A binder to this site on the nucleotide-binding protein Ajs_2750, from Acidovorax sp., has to cover exposed phenylalanines while accommodating the acidic and polar side chains around them, which are costly to take out of water. All structures and outcomes here are computed, and none has been measured.

Target sequence: MPSFDTVCEANFVEVKNAVENTAKEIGTRFDFKGTSAAVELKDKEITLYGDADFQLQQVEDILRNKLTKRNVDVRFLDAQKPQKIGGDKLKQVVKVKNGIDSEQAKKIQRLIKDSKLKLQAAIQEDKVRVTGAKRDDLQAAMALIRKDIADLPLTFDNFRD

Starting minibinder, 63 residues: QSLTPDEEVVRDVARYLRQQGLPEDEAEAFAEDAAAARRDSPRARRLSYREYALGMLENYRRQ

A model of the two together, with the target as the first chain:
């Protein structure tokens, strides 16, 4: 029976490269010299450092630019609230979304159910598989998922007949 | 002097930064970086190019 997988897969090779390019630009910026401005990637989490909220925004903007140049959707980023770490310095954790969590997976299932298309949506770990007899229904489902789940950079793969 | 719109922005910002006390070579480097960063930053759209460049200057002067 025809099917596809709905996935939210971050390319951590490209994320790492973008973080490295961000760090390089921070190192060359005259306005960042002598400041705590920095970026790091550890355990699939990005951390930004700066001396003020505006400087954290500048670092994130550099990061978003480097990600975009490497075709990494900036919706993969989930910036947390900045935290004070002493000495008038700030850090900000930026989580990288990877996989579809159970709440979002249930939203996709409900979306497919409410569409009244003859389709089934099965949660498989961090993916949602959509199955149906008609390819036109599968195409409609992909369009619907892209439209209604706008906060995730969802893609579709593993197409089967 | 037939400048593109982007070159006009860089020239305006560099002149503004020189008026704020930066040497010519630093003002030009800051202006190029500010114009590029602000143009590519949706969250900086509230700020003019000059306002973004002032933020850069504040970072620099904290040294």
């Amino acid at each position: 029976m025809p099917s596809f997988d709905t996935v939210c897969e971050a390319n951590f090779v490209e994320v790492k490269n973008a973080v490295e390019n961000t760090a390089k630009e921070i190192g060359t910026r005259f306005d960042f010299k002598g400041t705590s401005a920095a970026v790091e990637l550890k355990d699939k989490e990005i951390t930004l450092y700066g001396d003020a909220d505006f400087q954290l925004q500048q670092v994130e903007d550099i990061l978003r630019n480097k990600l975009t140049k490497r075709n990494v959707d900036v919706r993969f980023l989930d910036a947390q609230k900045p935290q004070k770490i002493g000495g008038d310095k700030l850090k900000q954790v930026v989580k990288v979304k990877n996989g579809i969590d159970s709440e979002q997976a249930k939203k996709i299932q409900r979306l497919i159910k409410d569409s009244k298309l003859k389709l089934q949506a099965a949660i498989q770990e961090d993916k949602v598989r959509v199955t149906g007899a008609k390819r036109d229904d599968l195409q409609a489902a992909m369009a619907l998922i892209r439209k209604d789940i706008a906060d995730l950079p969802l893609t579709f793969d593993n197409f089967r007949d | 002097q037939s400048l593109t719109p982007d070159e006009e922005v860089v020239r305006d910002v560099a002149r503004y930064l020189r008026q704020q006390g930066l040497p010519e070579d630093e003002a030009e480097a800051f202006a190029e970086d500010a114009a590029a960063a602000r143009r590519d930053s949706p969250r900086a759209r509230r700020l003019s190019y000059r306002e973004y460049a002032l933020g850069m200057l504040e970072n620099y002067r904290r040294q």

At the start, binder Ala29, Phe30, Met56 and Tyr60 gather around target Phe30 and Asp31, while binder Leu47 and Tyr52 meet target Phe54. Each step is compared with the parent, the best design so far, and its substitutions are carried forward only if it ranks higher.

## Step 1: Arg62

Arg62 to Ala is predicted to render the binder less potent. The arginine, in binder helix 4, only grazes target Asp51 and Ala52, and the variant cannot be placed reliably. Longer-range attraction to the acidic surface may be lost.

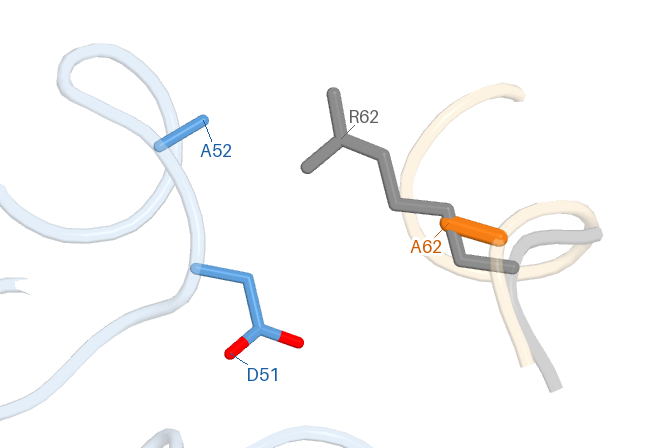
Arg62 to Ala, with the old side chain gray, the new one orange, and target Asp51 and Ala52 blue. Dashes in these pictures mark polar contacts in a single prediction; only those that persist from model to model count as bonds in the text.

## Step 2: Arg43

With Arg43 to Lys, predicted binding is severely impaired. The arginine forms salt bridges with target Glu60 and Asp61, while the lysine's contacts are uncertain. Since the charge is unchanged, arginine's reach and broad hydrogen-bonding group probably matter.

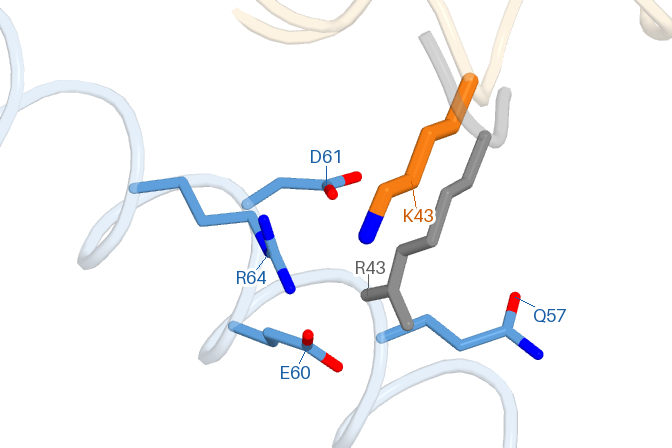
Arg43 to Lys, with target Gln57, Glu60, Asp61 and Arg64.

## Step 3: Gly55

On changing Gly55 to Phe, computed binding goes down sharply. The glycine just brushes target Phe54, and no dependable complex emerges for the variant. There may be no room here for a ring.

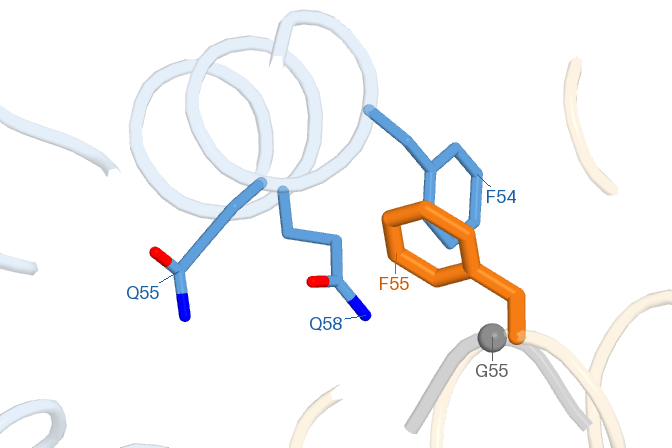
Gly55 to Phe, laid onto the parent's pose, with target Phe54, Gln55 and Gln58.

## Step 4: Ala37 and Tyr52

The variant with Ala37 to Gln and Tyr52 to Gln has lower predicted affinity than the parent. The alanine hardly reaches target Arg29, whereas the tyrosine lies against target Phe54 and Gln58. Lost aromatic packing is plausible, but the new contacts are unresolved and neither substitution is isolated.

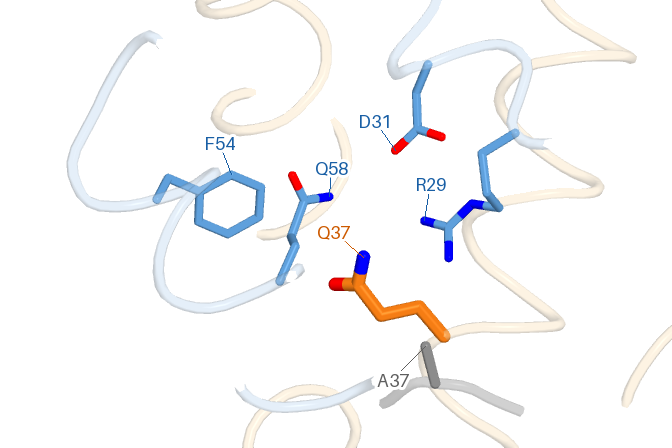
Ala37 to Gln, with target Arg29, Asp31, Phe54 and Gln58.

## Step 5: Gly55

Gly55 to Ala is expected to make the binder far less potent. The variant's position is uncertain, but if a methyl group is poorly tolerated as well as a ring, this spot beside target Phe54 probably leaves little space for any side chain.

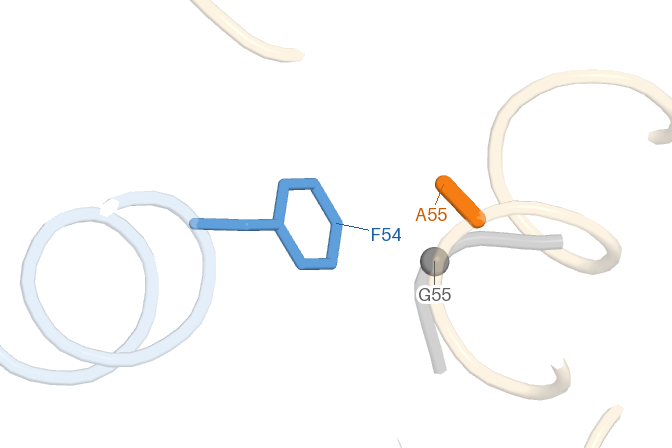
Gly55 to Ala, with target Phe54.

## Step 6: Phe30 and Met56

Modelled binding under Phe30 to Asp and Met56 to Ala is greatly impaired. Both original side chains rest on target Asp31, and the ring also meets target Phe30. Lost packing and repulsion between aspartates are possible causes, with no trustworthy structure to check them against.

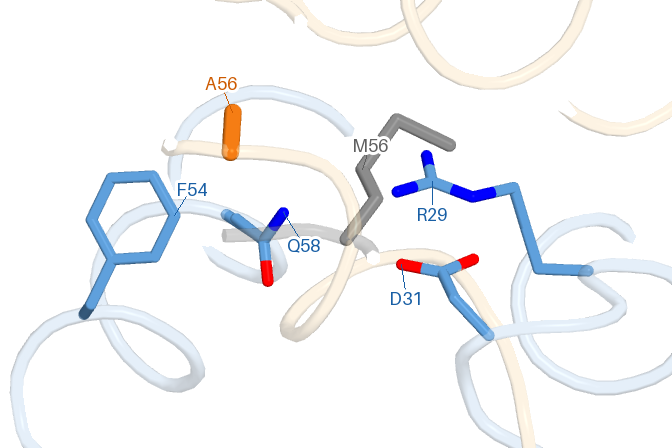
Met56 to Ala, laid onto the parent's pose, with target Arg29, Asp31, Phe54 and Gln58.

## Step 7: Ala37

For Ala37 to Lys, predicted binding goes down. The alanine makes only glancing contact with target Arg29. A longer, positive side chain could crowd or repel that arginine, although the lysine's placement is unsettled.

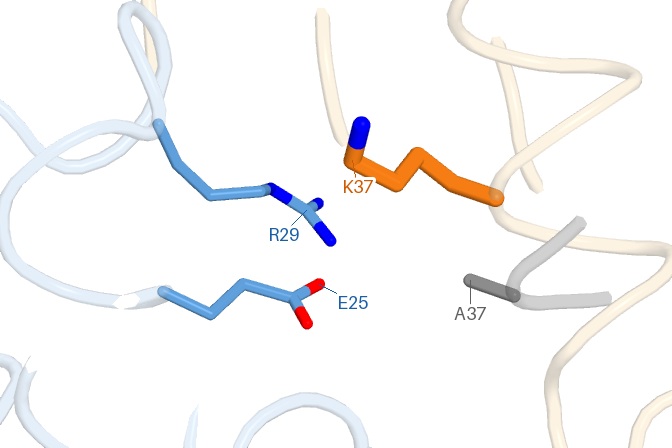
Ala37 to Lys, with target Glu25 and Arg29.

## Step 8: Asn59 and Gln63

Against the parent, Asn59 to Tyr with Gln63 to Asn gives much lower computed affinity. Binder Asn59 hydrogen-bonds to target Asp31 and Gln58, and binder Gln63 to the backbone of target Phe30 and Lys33. The new geometry is unclear, but either a bulky ring or a shortened amide could disrupt these bonds.

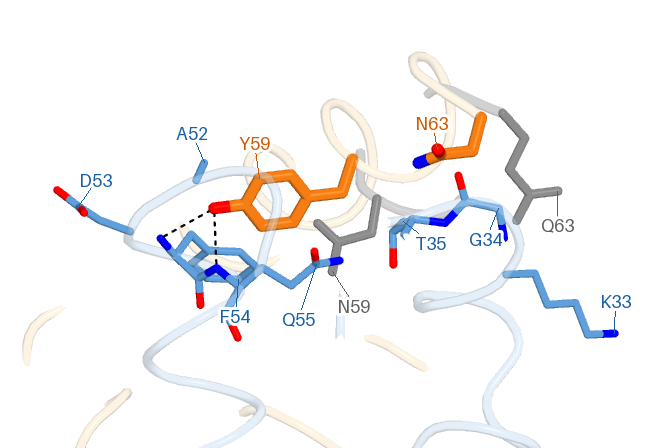
Asn59 to Tyr and Gln63 to Asn, with target Lys33 through Thr35 and Ala52 through Gln55.

## Step 9: Met56

Met56 to Tyr renders the binder much less potent in the prediction. The flexible methionine lies against target Asp31, and the variant finds no convincing fit. A rigid aromatic ring may be too large for this space.

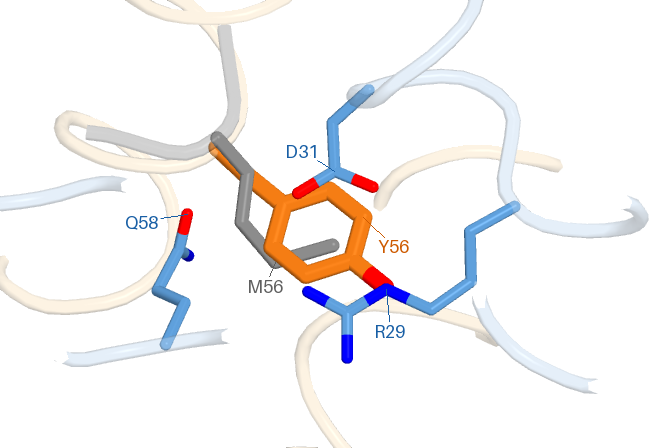
Met56 to Tyr, with target Arg29, Asp31 and Gln58.

## Step 10: Phe30 and Met56

With Phe30 to Ser and Met56 to His, binding is predicted to be strongly impaired. Both substitutions put polar groups where nonpolar ones cover the target's Phe30 and Asp31 patch. Either could loosen the packing, and the resulting complex is too uncertain to say which.

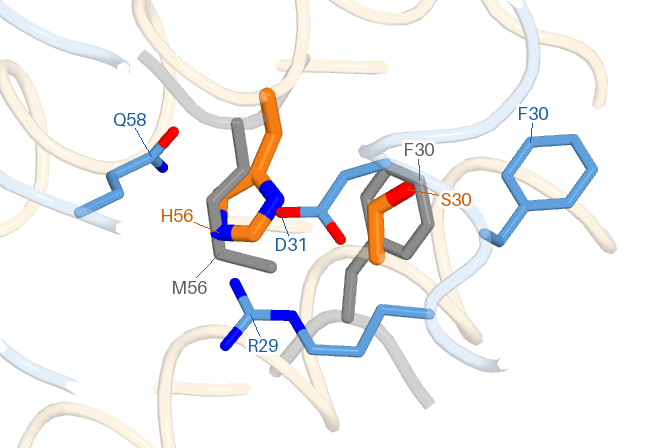
Binder Phe30 to Ser and Met56 to His, with target Arg29, Phe30, Asp31 and Gln58.

## Step 11: Met56 and Arg62

On combining Met56 to Asn with Arg62 to Trp, expected binding falls steeply. The variant, which has no well-defined pose, gives up both the methionine on target Asp31 and the positive charge near target Asp51. This step alone cannot apportion the loss.

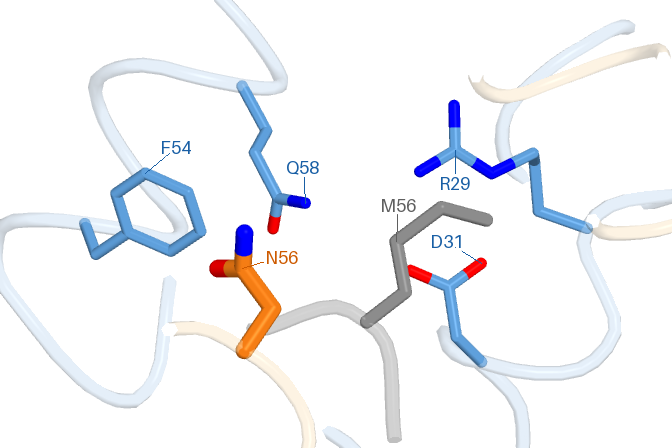
Met56 to Asn, laid onto the parent's pose, with target Arg29, Asp31, Phe54 and Gln58.

## Step 12: Phe30 and Tyr60

The variant carrying Phe30 to Lys and Tyr60 to Met has far lower modelled affinity than the parent. Both binder rings contact target Phe30 and Asp31, and the tyrosine's backbone hydrogen-bonds to that aspartate's backbone. Removing the rings may undo this cluster, though the replacements cannot be located with confidence.

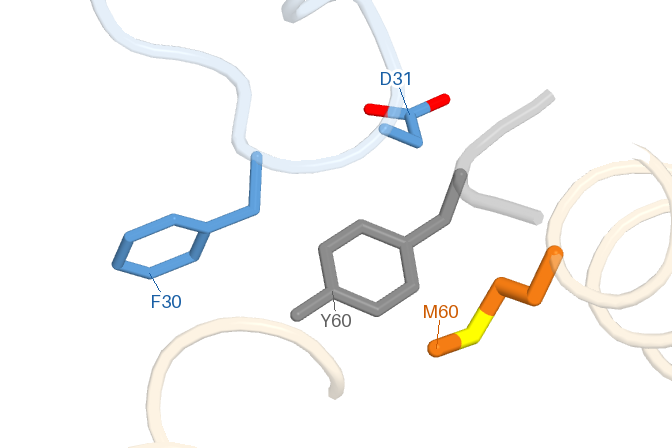
Tyr60 to Met, laid onto the parent's pose, with target Phe30 and Asp31.

## Step 13: Phe30 and Arg62

Phe30 to Val together with Arg62 to Met is predicted to leave the binder less potent. The new contacts are unknown. Valine may keep some nonpolar cover on target Phe30, which would fit a milder loss than in the other binder Phe30 variants, but their accompanying substitutions differ.

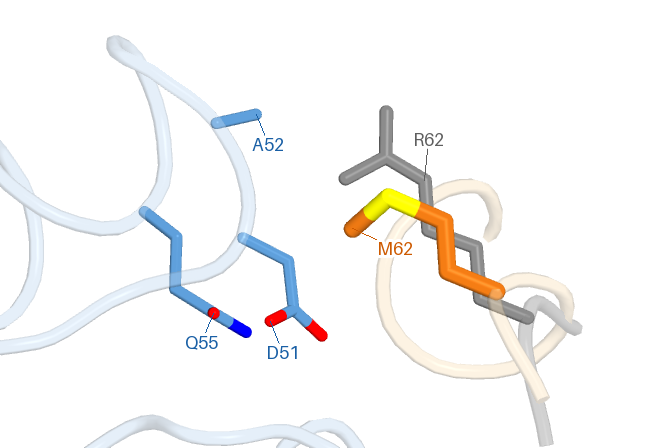
Arg62 to Met, with target Asp51, Ala52 and Gln55.

## Step 14: Met56

Computed binding under Met56 to Asn alone is impaired. No reliable pose results, but a short amide probably cannot replace methionine's packing on target Asp31. The loss is smaller than in step 11, suggesting that the tryptophan there adds a cost.

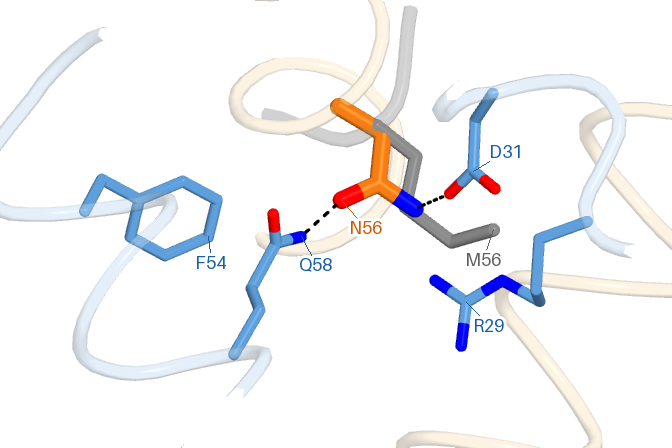
Met56 to Asn, with target Arg29, Asp31, Phe54 and Gln58.

## Step 15: Arg62

With Arg62 to Asn, predicted binding drops. As with alanine, a positive charge near target Asp51 disappears and the pose becomes doubtful. Charge may help in this parent, but the arginine's faint contacts do not explain the result.

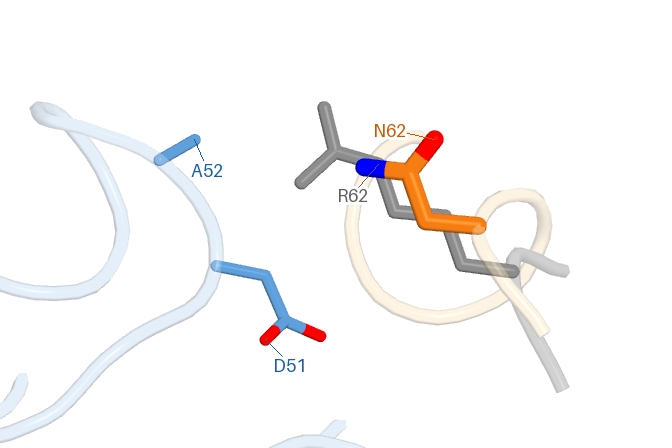
Arg62 to Asn, with target Asp51 and Ala52.

## Step 16: Tyr52 and Tyr60

Relative to the parent, Tyr52 to His with Tyr60 to Val has lower expected affinity. Binder Tyr52 meets target Phe54 and Gln58, and binder Tyr60 meets target Phe30 and Asp31. Smaller side chains may cover either patch less well, although their arrangement is undetermined.

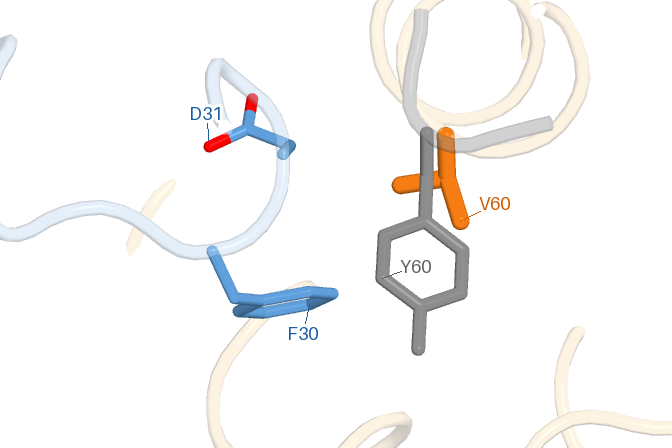
Tyr60 to Val, with target Phe30 and Asp31.

## Step 17: Ala44

Ala44 to Met is predicted to render the binder more potent. The alanine, in helix 3, has no consistent target contact, whereas methionine reaches target Phe54, Gln57 and Gln58. Its long, flexible side chain probably fills unused space beside the ring.

Elsewhere, binder Asp33 gains contact with target Phe30, binder Tyr52 leaves target Gln58, and binder Tyr60 loses its backbone hydrogen bond to target Asp31. This variant replaces the starting design as the parent.

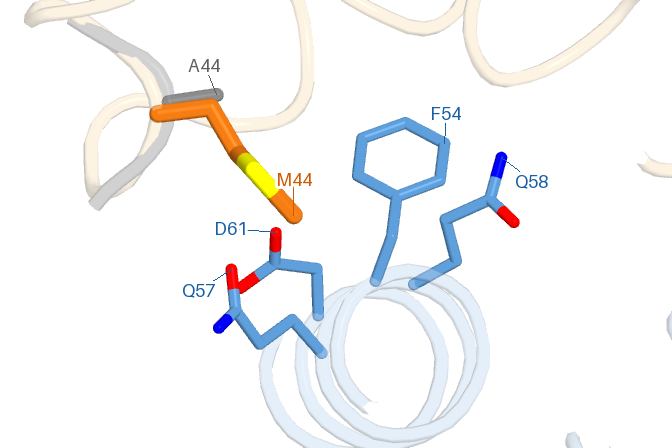
Ala44 to Met, with target Phe54, Gln57, Gln58 and Asp61.

## Step 18: Met56 and Arg62

With Met56 to Leu and Arg62 to Ala, predicted binding is greatly improved. In the parent, the methionine lies on target Phe30 and Asp31, while leucine instead meets target Phe54, a suitable partner for its branched hydrocarbon. Alanine settles against target Asp51, which the arginine only skims.

Binder Ala29, Phe30 and Asp33 gain contacts with target Phe30, Asp31 and Arg29, respectively. Binder Asp40 loses a backbone hydrogen bond to target Asn65, binder Asn59 loses its hydrogen bond to target Asp31, and binder Arg43 stops packing against target Glu60 but keeps the salt bridge.

These scattered changes suggest that the interface reseats. Arg62 to Ala alone is unfavorable in step 1, but that parent lacks Met44 and leucine is never tested alone, so the gain belongs to the pair in this setting. Both substitutions are kept.

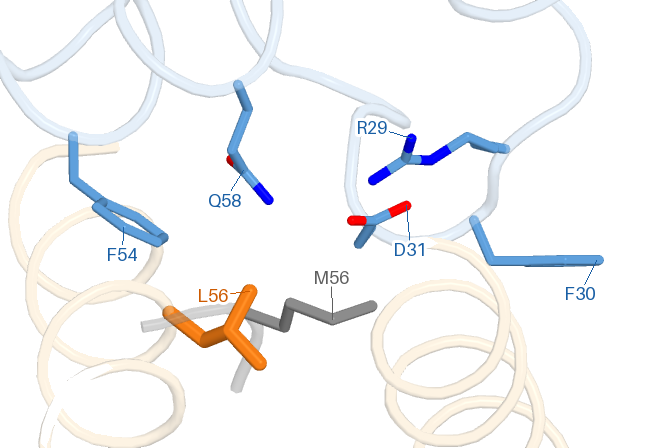
Met56 to Leu, with target Arg29, Phe30, Asp31, Phe54 and Gln58.

## The resulting design

The best design carries Ala44 to Met, Met56 to Leu and Arg62 to Ala. It ranks far above the start in predicted binding, and its interface is modelled with confidence.

Final sequence: QSLTPDEEVVRDVARYLRQQGLPEDEAEAFAEDAAAARRDSPRMRRLSYREYALGLLENYRAQ

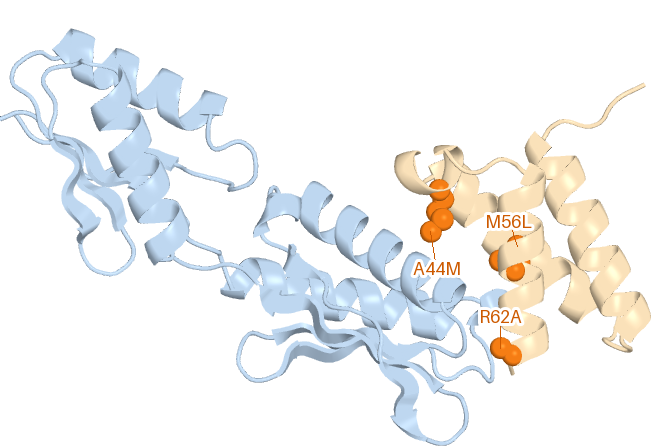
The whole final complex, with the target pale blue, the binder pale orange and the side chains that differ from the start as orange spheres.

The predictions favor a nonpolar surround for target Phe54, supplied by binder Met44, Leu47, Tyr52 and Leu56. Binder position 56 appears to suit a medium-sized aliphatic side chain. At the other patch, binder Ala29, Phe30 and Asp33 cover target Arg29 through Asp31. Keeping the binder's rings at 30, 52 and 60 looks prudent, although they are replaced only in paired substitutions and Tyr60 is not among the final contacts.

For the polar surface, the predictions favor binder Arg43 bridging target Glu60 and Asp61, and the best design retains a small amide at 59 that hydrogen-bonds to target Gln58 and the backbone of target Gln55. Alanine at binder position 62 is supported only alongside Met44 and Leu56. The binder changes they disfavor are lysine at 43 or 37, tyrosine or asparagine at 56, and added bulk at Gly55, even a methyl group.